# Editing a minibinder against a Stenotrophomonas YwqK family antitoxin

The target was a YwqK family toxin-antitoxin system antitoxin from Stenotrophomonas.

Target sequence: MKNSSLKVVENHFPSGKLESRGTQVDGQWIGIFQRWHESGALFGESEYIDGQLNGMIREWSEDGLLLLSAAVKDGEFHGPYKSWWDSGLLKEEGTFQAGKRIGRYTWYKVDGSVWRSSDIVRD

Starting binder: MKEKIKEIEKLSKVMEKFYRWGLINYKEYKEFNDFAKKFKEKGEDFNWEEYKKKYQSQADSNAIFREER

Predicted structure:
């Protein structure tokens, strides 16, 4: 069938509130998959191409603070990666290539000071 | 026994990723957490390999979901 239907797929918490929503073609996620906290605040967004994570993953706290922003390609972290503490201060930042950290990569303590910084060389 | 608790903790990290990024829904994630709690509290046998196989194809398609080691 050349006109496979796009199908919006939703799941709900036991309370009936929307838990997640995405689009599938032939049972595979495509485009933006969204998930919510039970409070109704956005929990996360993940981009899919043909059932694989491709594009960006982002996650937020219940208060709307960005907690994760990561590039993915073909189901692996690939590109910029940042995560934050619930305070809004950076927790990790750096770059992945094919699922592995590369280059300058920094881990921070909860007070915002550097815990560890490494230059990770690809072999 | 301590090794199995460590294995369940590793699997819990994988299952959390599955939930966060859409491989499983809230009901499936809660079911896993209930089983893990029963094992930790009562030592009940649970076939973690069979449970993991239930989601293996999606994990194989997205290396980001797999736990190292």

All structures and outcomes here were predicted by computation, and none was measured.

## Round 1: p.Asn25Leu + p.Ser61Asn

The binder's loop residue Asn25 became leucine, and Ser61 in helix 3 became asparagine. Neither had known contacts, because the starting design, the first incumbent, could not be placed reliably on the target. In short, this variant was predicted to bind worse. Its placement was also uncertain, so no contact explained the loss.

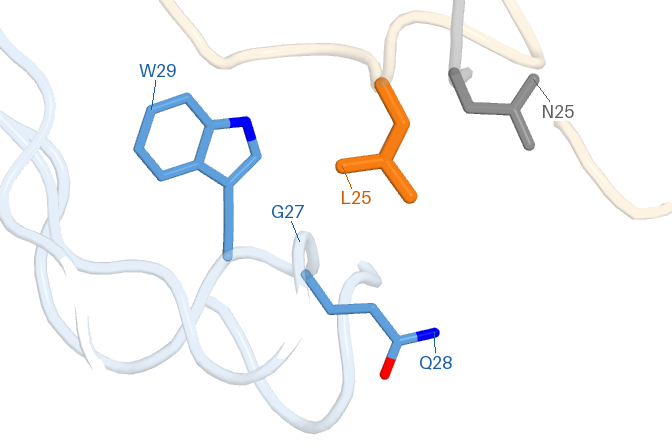
The p.Asn25Leu site near target Gly27, Gln28 and Trp29, with the old binder laid onto the new pose (old side chain gray, new orange, target blue). Only one of the repeated predictions is pictured each time, with dashes for its possible hydrogen bonds; only those that persist from model to model count as bonds in the text.

## Round 2: p.Tyr19Arg + p.Ala63Pro

A positive charge replaced the binder's aromatic Tyr19 in helix 1, and proline replaced loop residue Ala63. Neither original residue had established partners. According to the structural model, the pair decreased binding. No dependable pose emerged, and the two effects could not be separated.

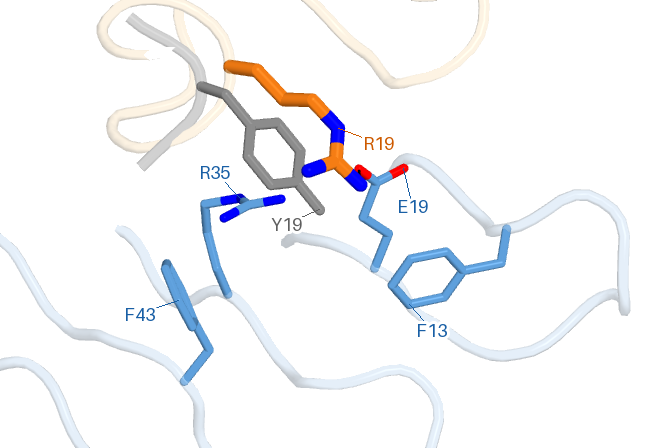
The p.Tyr19Arg site with target Phe13, Glu19, Arg35 and Phe43.

## Round 3: p.Ala63Gln

The binder's Ala63, with its surroundings still unknown, became a longer, polar glutamine. The predicted verdict on binding was steady. The position on the target stayed unresolved, and the starting design remained the incumbent.

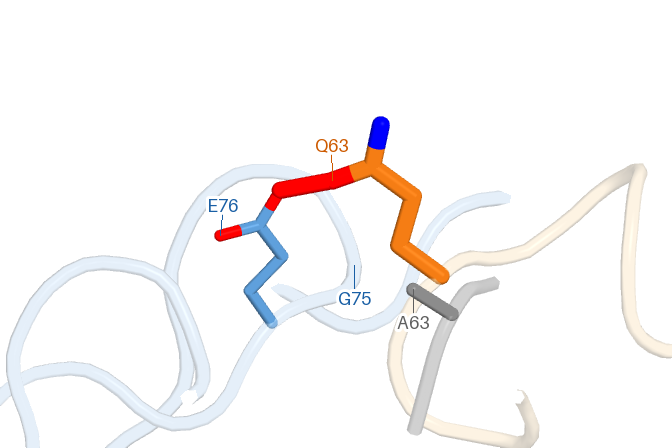
The p.Ala63Gln site with target Gly75 and Glu76.

## Round 4: p.Tyr19Phe + p.Ile64Asn

The binder's Tyr19 lost its hydroxyl, and the hydrophobic loop residue Ile64 became polar. Neither had assignable contacts. The computation classed this mutant as affinity-reducing. A lost hydrogen bond or lost nonpolar packing was conceivable, but there was no trustworthy pose in which to check.

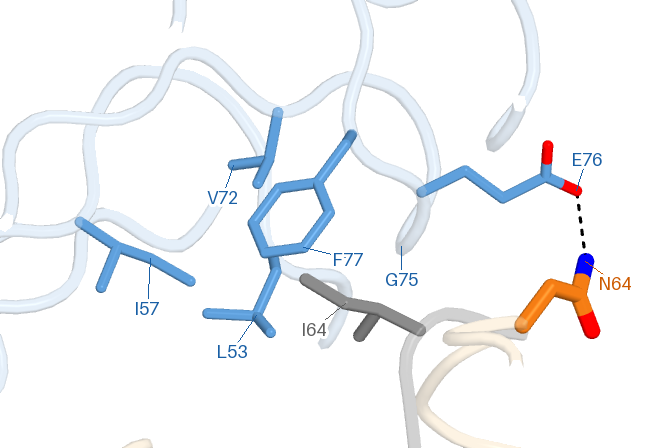
The p.Ile64Asn site with target Leu53, Ile57, Val72, Gly75, Glu76 and Phe77.

## Round 5: p.Asn25Tyr + p.Phe65Gly

Two binder loop positions with undetermined contacts changed: Asn25 gained an aromatic ring and Phe65 lost its side chain. Set against this variant, the incumbent was predicted to be the better binder. The docking remained too uncertain to show why.

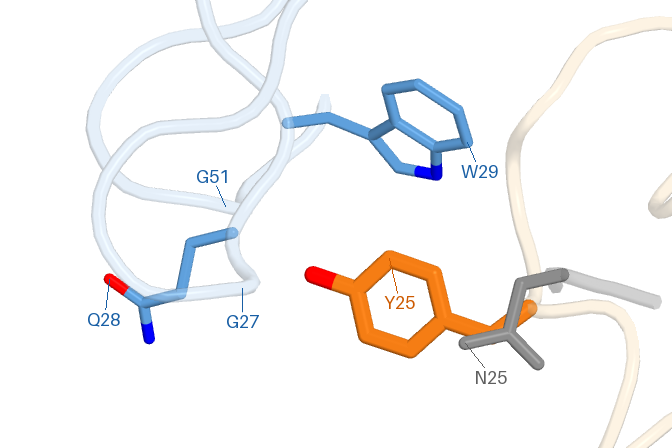
The p.Asn25Tyr site near target Gly27, Gln28, Trp29 and Gly51, with the old binder laid onto the new pose.

## Round 6: p.Arg20Asn + p.Gly22Leu

The binder's Arg20 in helix 1 became a shorter, neutral asparagine, and Gly22 in the following loop became leucine. Their partners were unknown. Under these edits, the modelled interface became weaker. With no settled pose, neither edit could be singled out.

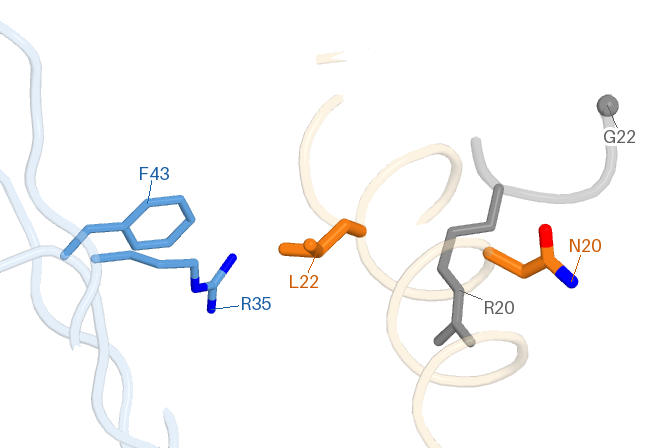
The p.Arg20Asn and p.Gly22Leu sites near target Arg35 and Phe43, with the old binder laid onto the new pose.

## Round 7: p.Ser61Leu

The binder's small, polar Ser61, which had no defined contacts, became leucine. The short version was that predicted binding worsened. This edit came alone, so the loss belonged to it, although the unreliable pose offered no explanation.

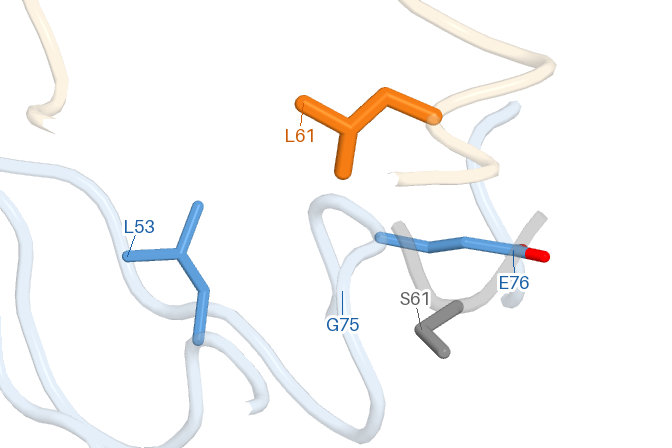
The p.Ser61Leu site near target Leu53, Gly75 and Glu76, with the old binder laid onto the new pose.

## Round 8: p.Arg20Ala + p.Trp21Phe

Two large neighbours in the binder's helix 1 shrank, Arg20 to alanine and Trp21 to phenylalanine. Neither had a known partner. The structural model indicated a large increase in binding, and this variant became the incumbent.

A credible pose now appeared. The binder's Ala20 rested on target Phe43. Its Phe21 lay against the target's strands at Ser46, Ile57, Arg58, Glu59 and Leu68, with backbone hydrogen bonds to target Ser46 and Tyr48. The smaller side chains plausibly let the helix sit close enough to make those bonds, though the round could not divide the credit.

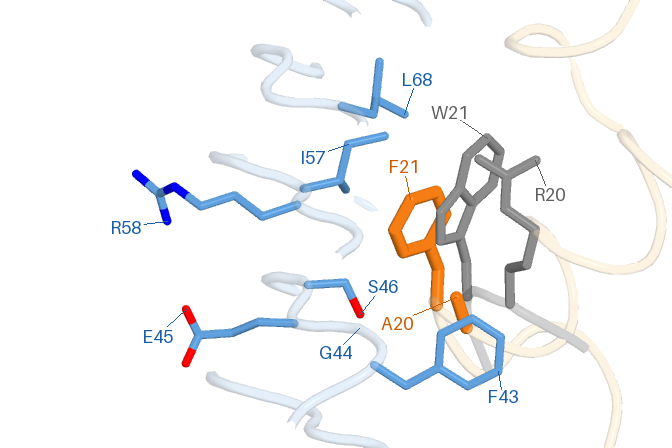
The p.Arg20Ala and p.Trp21Phe sites with target Phe43, Gly44, Glu45, Ser46, Ile57, Arg58 and Leu68.

## Round 9: p.Glu16Lys + p.Gly22Tyr

The binder's Glu16 in helix 1 became lysine, and Gly22 became tyrosine. Glu16 had touched target Phe43 while lying near the like-charged target Glu59, and Gly22 had made a backbone hydrogen bond to target Trp29. The computed verdict was sharply worsened binding. The well-defined pose was lost. Crowding by the tyrosine was a plausible cause, but the charge reversal could not be excluded.

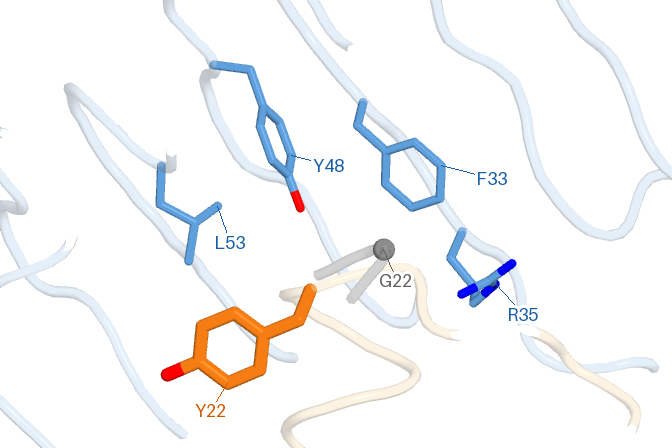
The p.Gly22Tyr site near target Phe33, Arg35, Tyr48 and Leu53, with the variant laid onto the earlier pose.

## Round 10: p.Gly22Val

The binder's Gly22, hydrogen-bonded to target Trp29, changed alone to valine. The prediction classed this mutant as strongly affinity-reducing, and again the binder had no reliable placement. Glycine fits tight spaces and adopts backbone angles that other residues resist. Either property could explain this result, as well as the losses that accompanied leucine and tyrosine here.

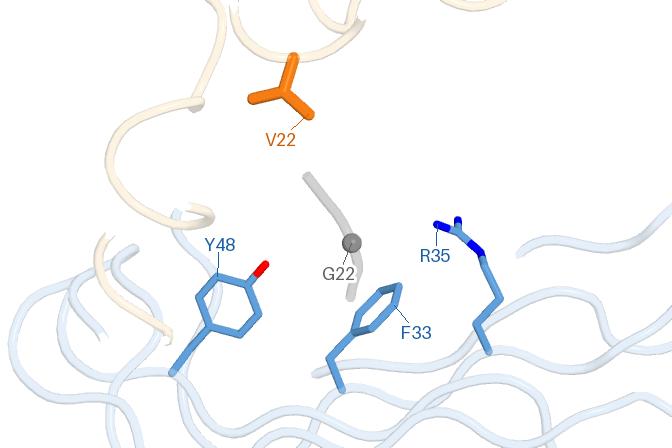
The p.Gly22Val site near target Phe33, Arg35 and Tyr48, with the variant laid onto the earlier pose.

## Round 11: p.Glu16Lys + p.Lys52Phe

The binder's Glu16, beside target Phe43 and Glu59, again became lysine. Lys52 in helix 3, which had no lasting target contact, became phenylalanine. The incumbent was outperformed in predicted binding, and both edits were carried forward.

Lys16 kept the contact with target Phe43, while Phe52 found no regular partner. Elsewhere, the binder's Lys17 gained packing against target Glu59, and its Phe65 against target Phe77. Relief of repulsion near Glu59 was a reasonable explanation, although an indirect effect of Phe52 remained possible. The result also pointed to the tyrosine as the likelier problem in round 9.

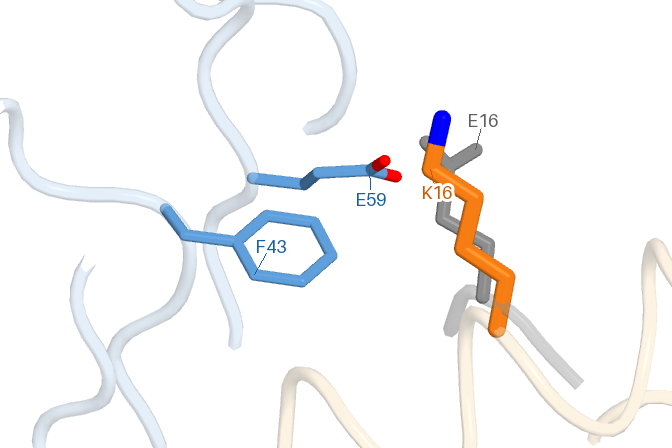
The p.Glu16Lys site with target Phe43 and Glu59.

## Round 12: p.Ala63Pro

The binder's Ala63, which made no consistent target contact, became proline. Under this edit, the modelled interface became stronger, and the variant took over as incumbent.

Pro63 made no consistent contact either, so direct interactions did not explain the gain. Proline restricts the backbone and may have steadied the loop carrying the binder's Ile64 and Phe65, which the flexible glutamine of round 3 would not be expected to do. The loss in round 2 had involved a different background and a second edit.

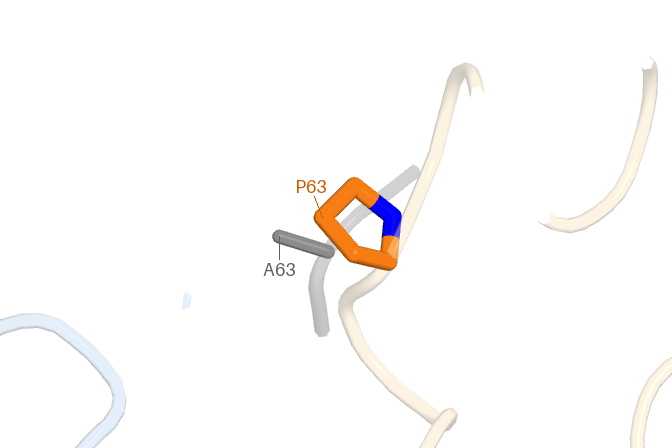
The p.Ala63Pro site, with no target residue close enough to be drawn.

## Round 13: p.Tyr26Trp + p.Ile64Val

The binder's Tyr26 in helix 2 grew to tryptophan, and Ile64 shrank to valine. Tyr26 had leaned on target Phe13 and Pro14, and Ile64 on target Val72, Glu76 and Phe77. In brief, binding was expected to be worse.

Both replacements kept those partners, with Trp26 also reaching target Glu19 and Val64 reaching target Gly75. The contacts therefore did not account for the loss. Touching more residues need not mean fitting them better.

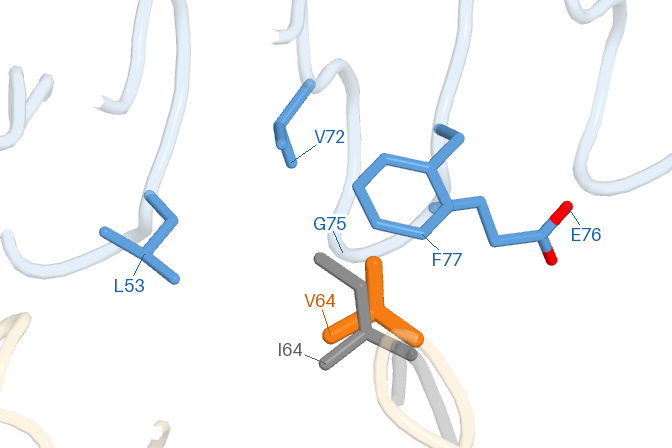
The p.Ile64Val site with target Leu53, Val72, Gly75, Glu76 and Phe77.

## Round 14: p.Lys17Arg + p.Lys27Glu

The binder's Lys17 in helix 1, which packed and formed a salt bridge with target Glu59, became arginine. Lys27 in helix 2, without a stable target contact, became glutamate. According to the model, binding was essentially unaffected, and the incumbent stayed.

Arg17 preserved the salt bridge and packed against target Leu68, while Glu27 remained unengaged. Either positive side chain apparently suited Glu59.

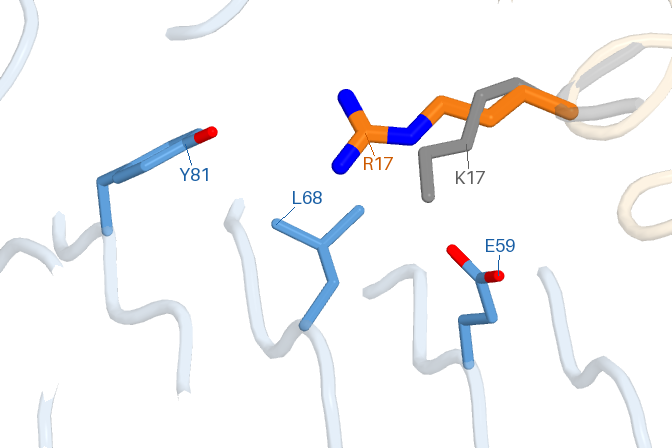
The p.Lys17Arg site with target Glu59, Leu68 and Tyr81.

## Round 15: p.Glu68Ile

Glu68, in the binder's terminal loop, only grazed target Tyr81 and was replaced by isoleucine. The predicted binding verdict was steady, and the edit was not kept. Ile68 did settle against target Phe77 and Tyr81, but packing so near a probably mobile chain end may have been worth little.

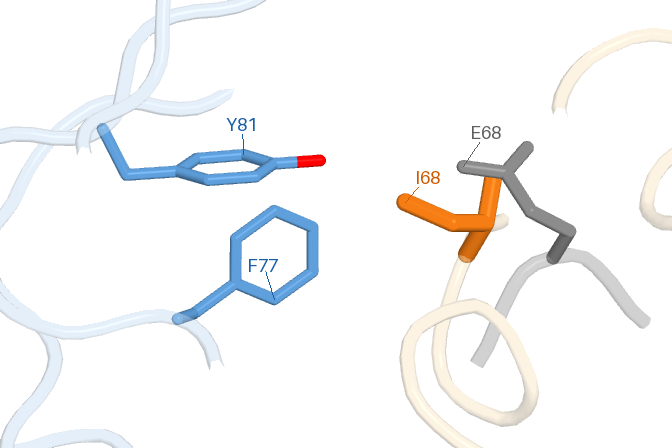
The p.Glu68Ile site with target Phe77 and Tyr81.

## Round 16: p.Ile64Leu

The binder's Ile64, nestled against target Val72, Glu76 and Phe77, became its isomer leucine. The model classed this mutant as affinity-neutral, leaving the incumbent in place. Leu64 kept those partners and added target Gly75. The patch seemed to accept either branching pattern in a hydrophobic side chain of this size.

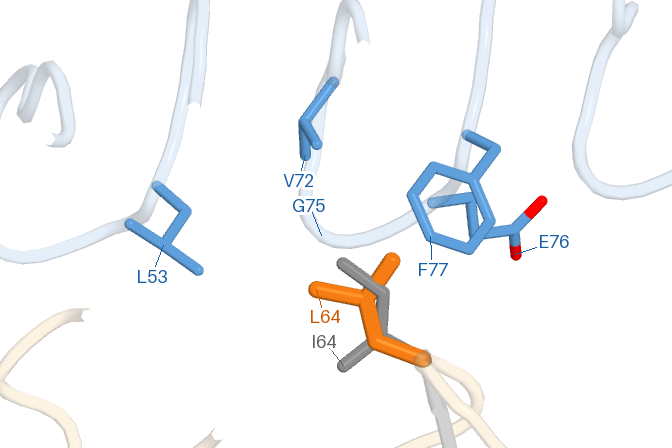
The p.Ile64Leu site with target Leu53, Val72, Gly75, Glu76 and Phe77.

## Round 17: p.Ile5Leu + p.Lys17Arg

The binder's Ile5 in helix 1, which had no persistent target contact, became leucine. Lys17, paired with target Glu59, again became arginine. The incumbent was predicted to be roughly matched as a binder, and it was retained.

Leu5 stayed unengaged, and Arg17 once more bridged to target Glu59 and touched target Leu68. This supported the inference that charge mattered more than shape at position 17.

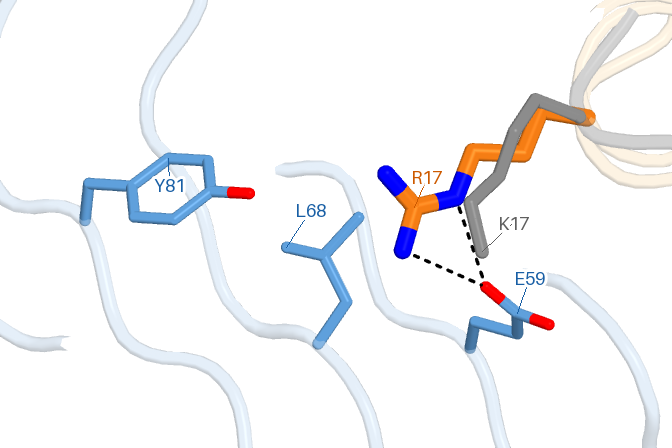
The p.Lys17Arg site alongside target Glu59, Leu68 and Tyr81.

## Round 18: p.Glu68Asp

The binder's Glu68, in marginal contact with target Tyr81, was shortened to aspartate. Under this edit, the computed interface became neither stronger nor weaker, and the incumbent stood. Asp68 had no regular target partner. Together with round 15, this suggested that the position contributed little.

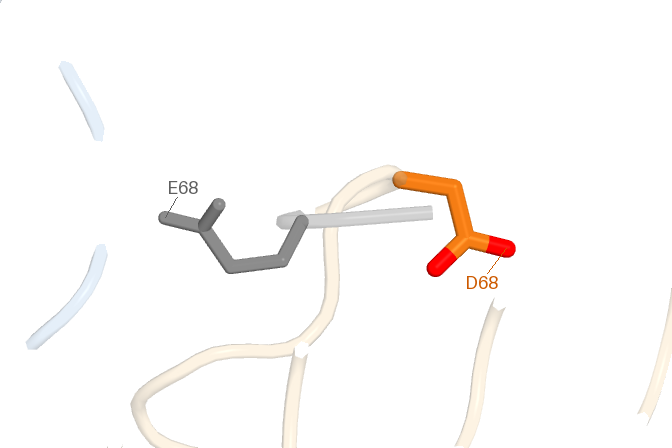
The p.Glu68Asp site, with the old binder laid onto the new pose and no target residue close enough to be drawn.

## Round 19: p.Ala20Arg

The binder's Ala20, resting on target Phe43, reverted to arginine. Put briefly, predicted binding was far worse, and the edit was dropped.

Arg20 still touched Phe43 and formed a salt bridge with target Glu59, but the pose shifted. The binder's Lys17 lost its own bridge to Glu59, Lys16 left Phe43, and Tyr19 stopped packing against target Glu19. New hydrogen bonds involving backbone atoms linked binder Tyr26, Ser61 and Asn62 to target Glu19, Gln52 and Leu53, respectively, but did not compensate. The long arginine probably dislodged the helix and competed with Lys17. This single reversal supported a substantial role for Ala20 in round 8.

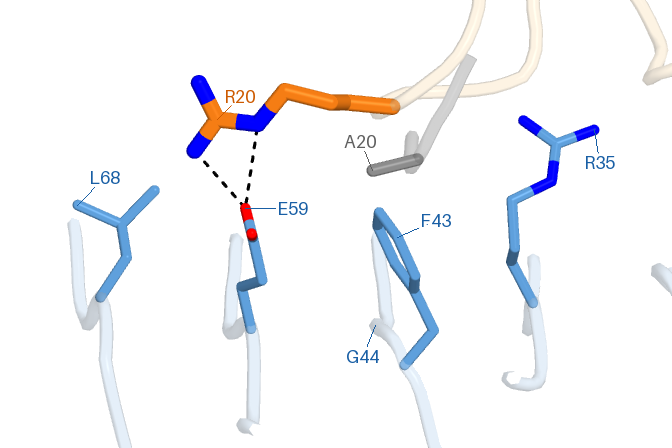
The p.Ala20Arg site with target Arg35, Phe43, Gly44, Glu59 and Leu68.

## The final design

The best design came from round 12 and carried p.Glu16Lys + p.Arg20Ala + p.Trp21Phe + p.Lys52Phe + p.Ala63Pro. It was predicted to bind far better than the start, with a confidently modelled interface.

Final binder: MKEKIKEIEKLSKVMKKFYAFGLINYKEYKEFNDFAKKFKEKGEDFNWEEYFKKYQSQADSNPIFREER

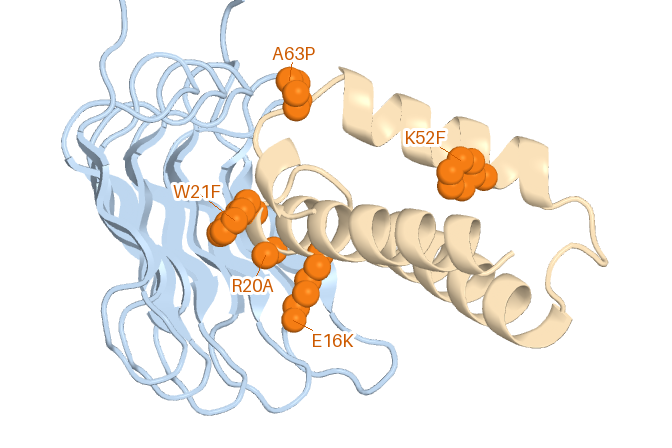
The whole final complex, with the target pale blue, the binder pale orange and side chains that differ from the start as orange spheres.

## What this target wants from a binder

The predictions favored an interface centred on the end of helix 1 and the following loop. That meant a small alanine at binder position 20 against target Phe43, phenylalanine at 21 against the strands around target Ile57 and Leu68, and glycine at 22. Phe21 was never tested alone. Near target Glu59, they favored lysine or arginine at binder position 17 and, less certainly, lysine over glutamate at 16.

Around this core, the binder's Tyr19 hydrogen-bonded to target Glu19 and packed against target Arg35 and Phe43. Binder Leu23 met target Tyr48 and Leu53, the backbone at binder Ile24 bonded to target Arg35, and binder Tyr26 met target Phe13 and Pro14. Variants altering Tyr19 or Tyr26 fared worse, though always with a second edit present.

In the terminal loop, the predictions favored proline at 63 and isoleucine or leucine at 64, against target Val72 and Phe77. The binder's Phe65 added aromatic packing on target Ile57 and Phe77, and its Glu67 paired with target Arg101. Position 68 tolerated both acidic and hydrophobic residues.

The clearest things to avoid were arginine at binder position 20 and replacement of Gly22. In these models, an extra salt bridge did not make up for disturbing the close fit of that region.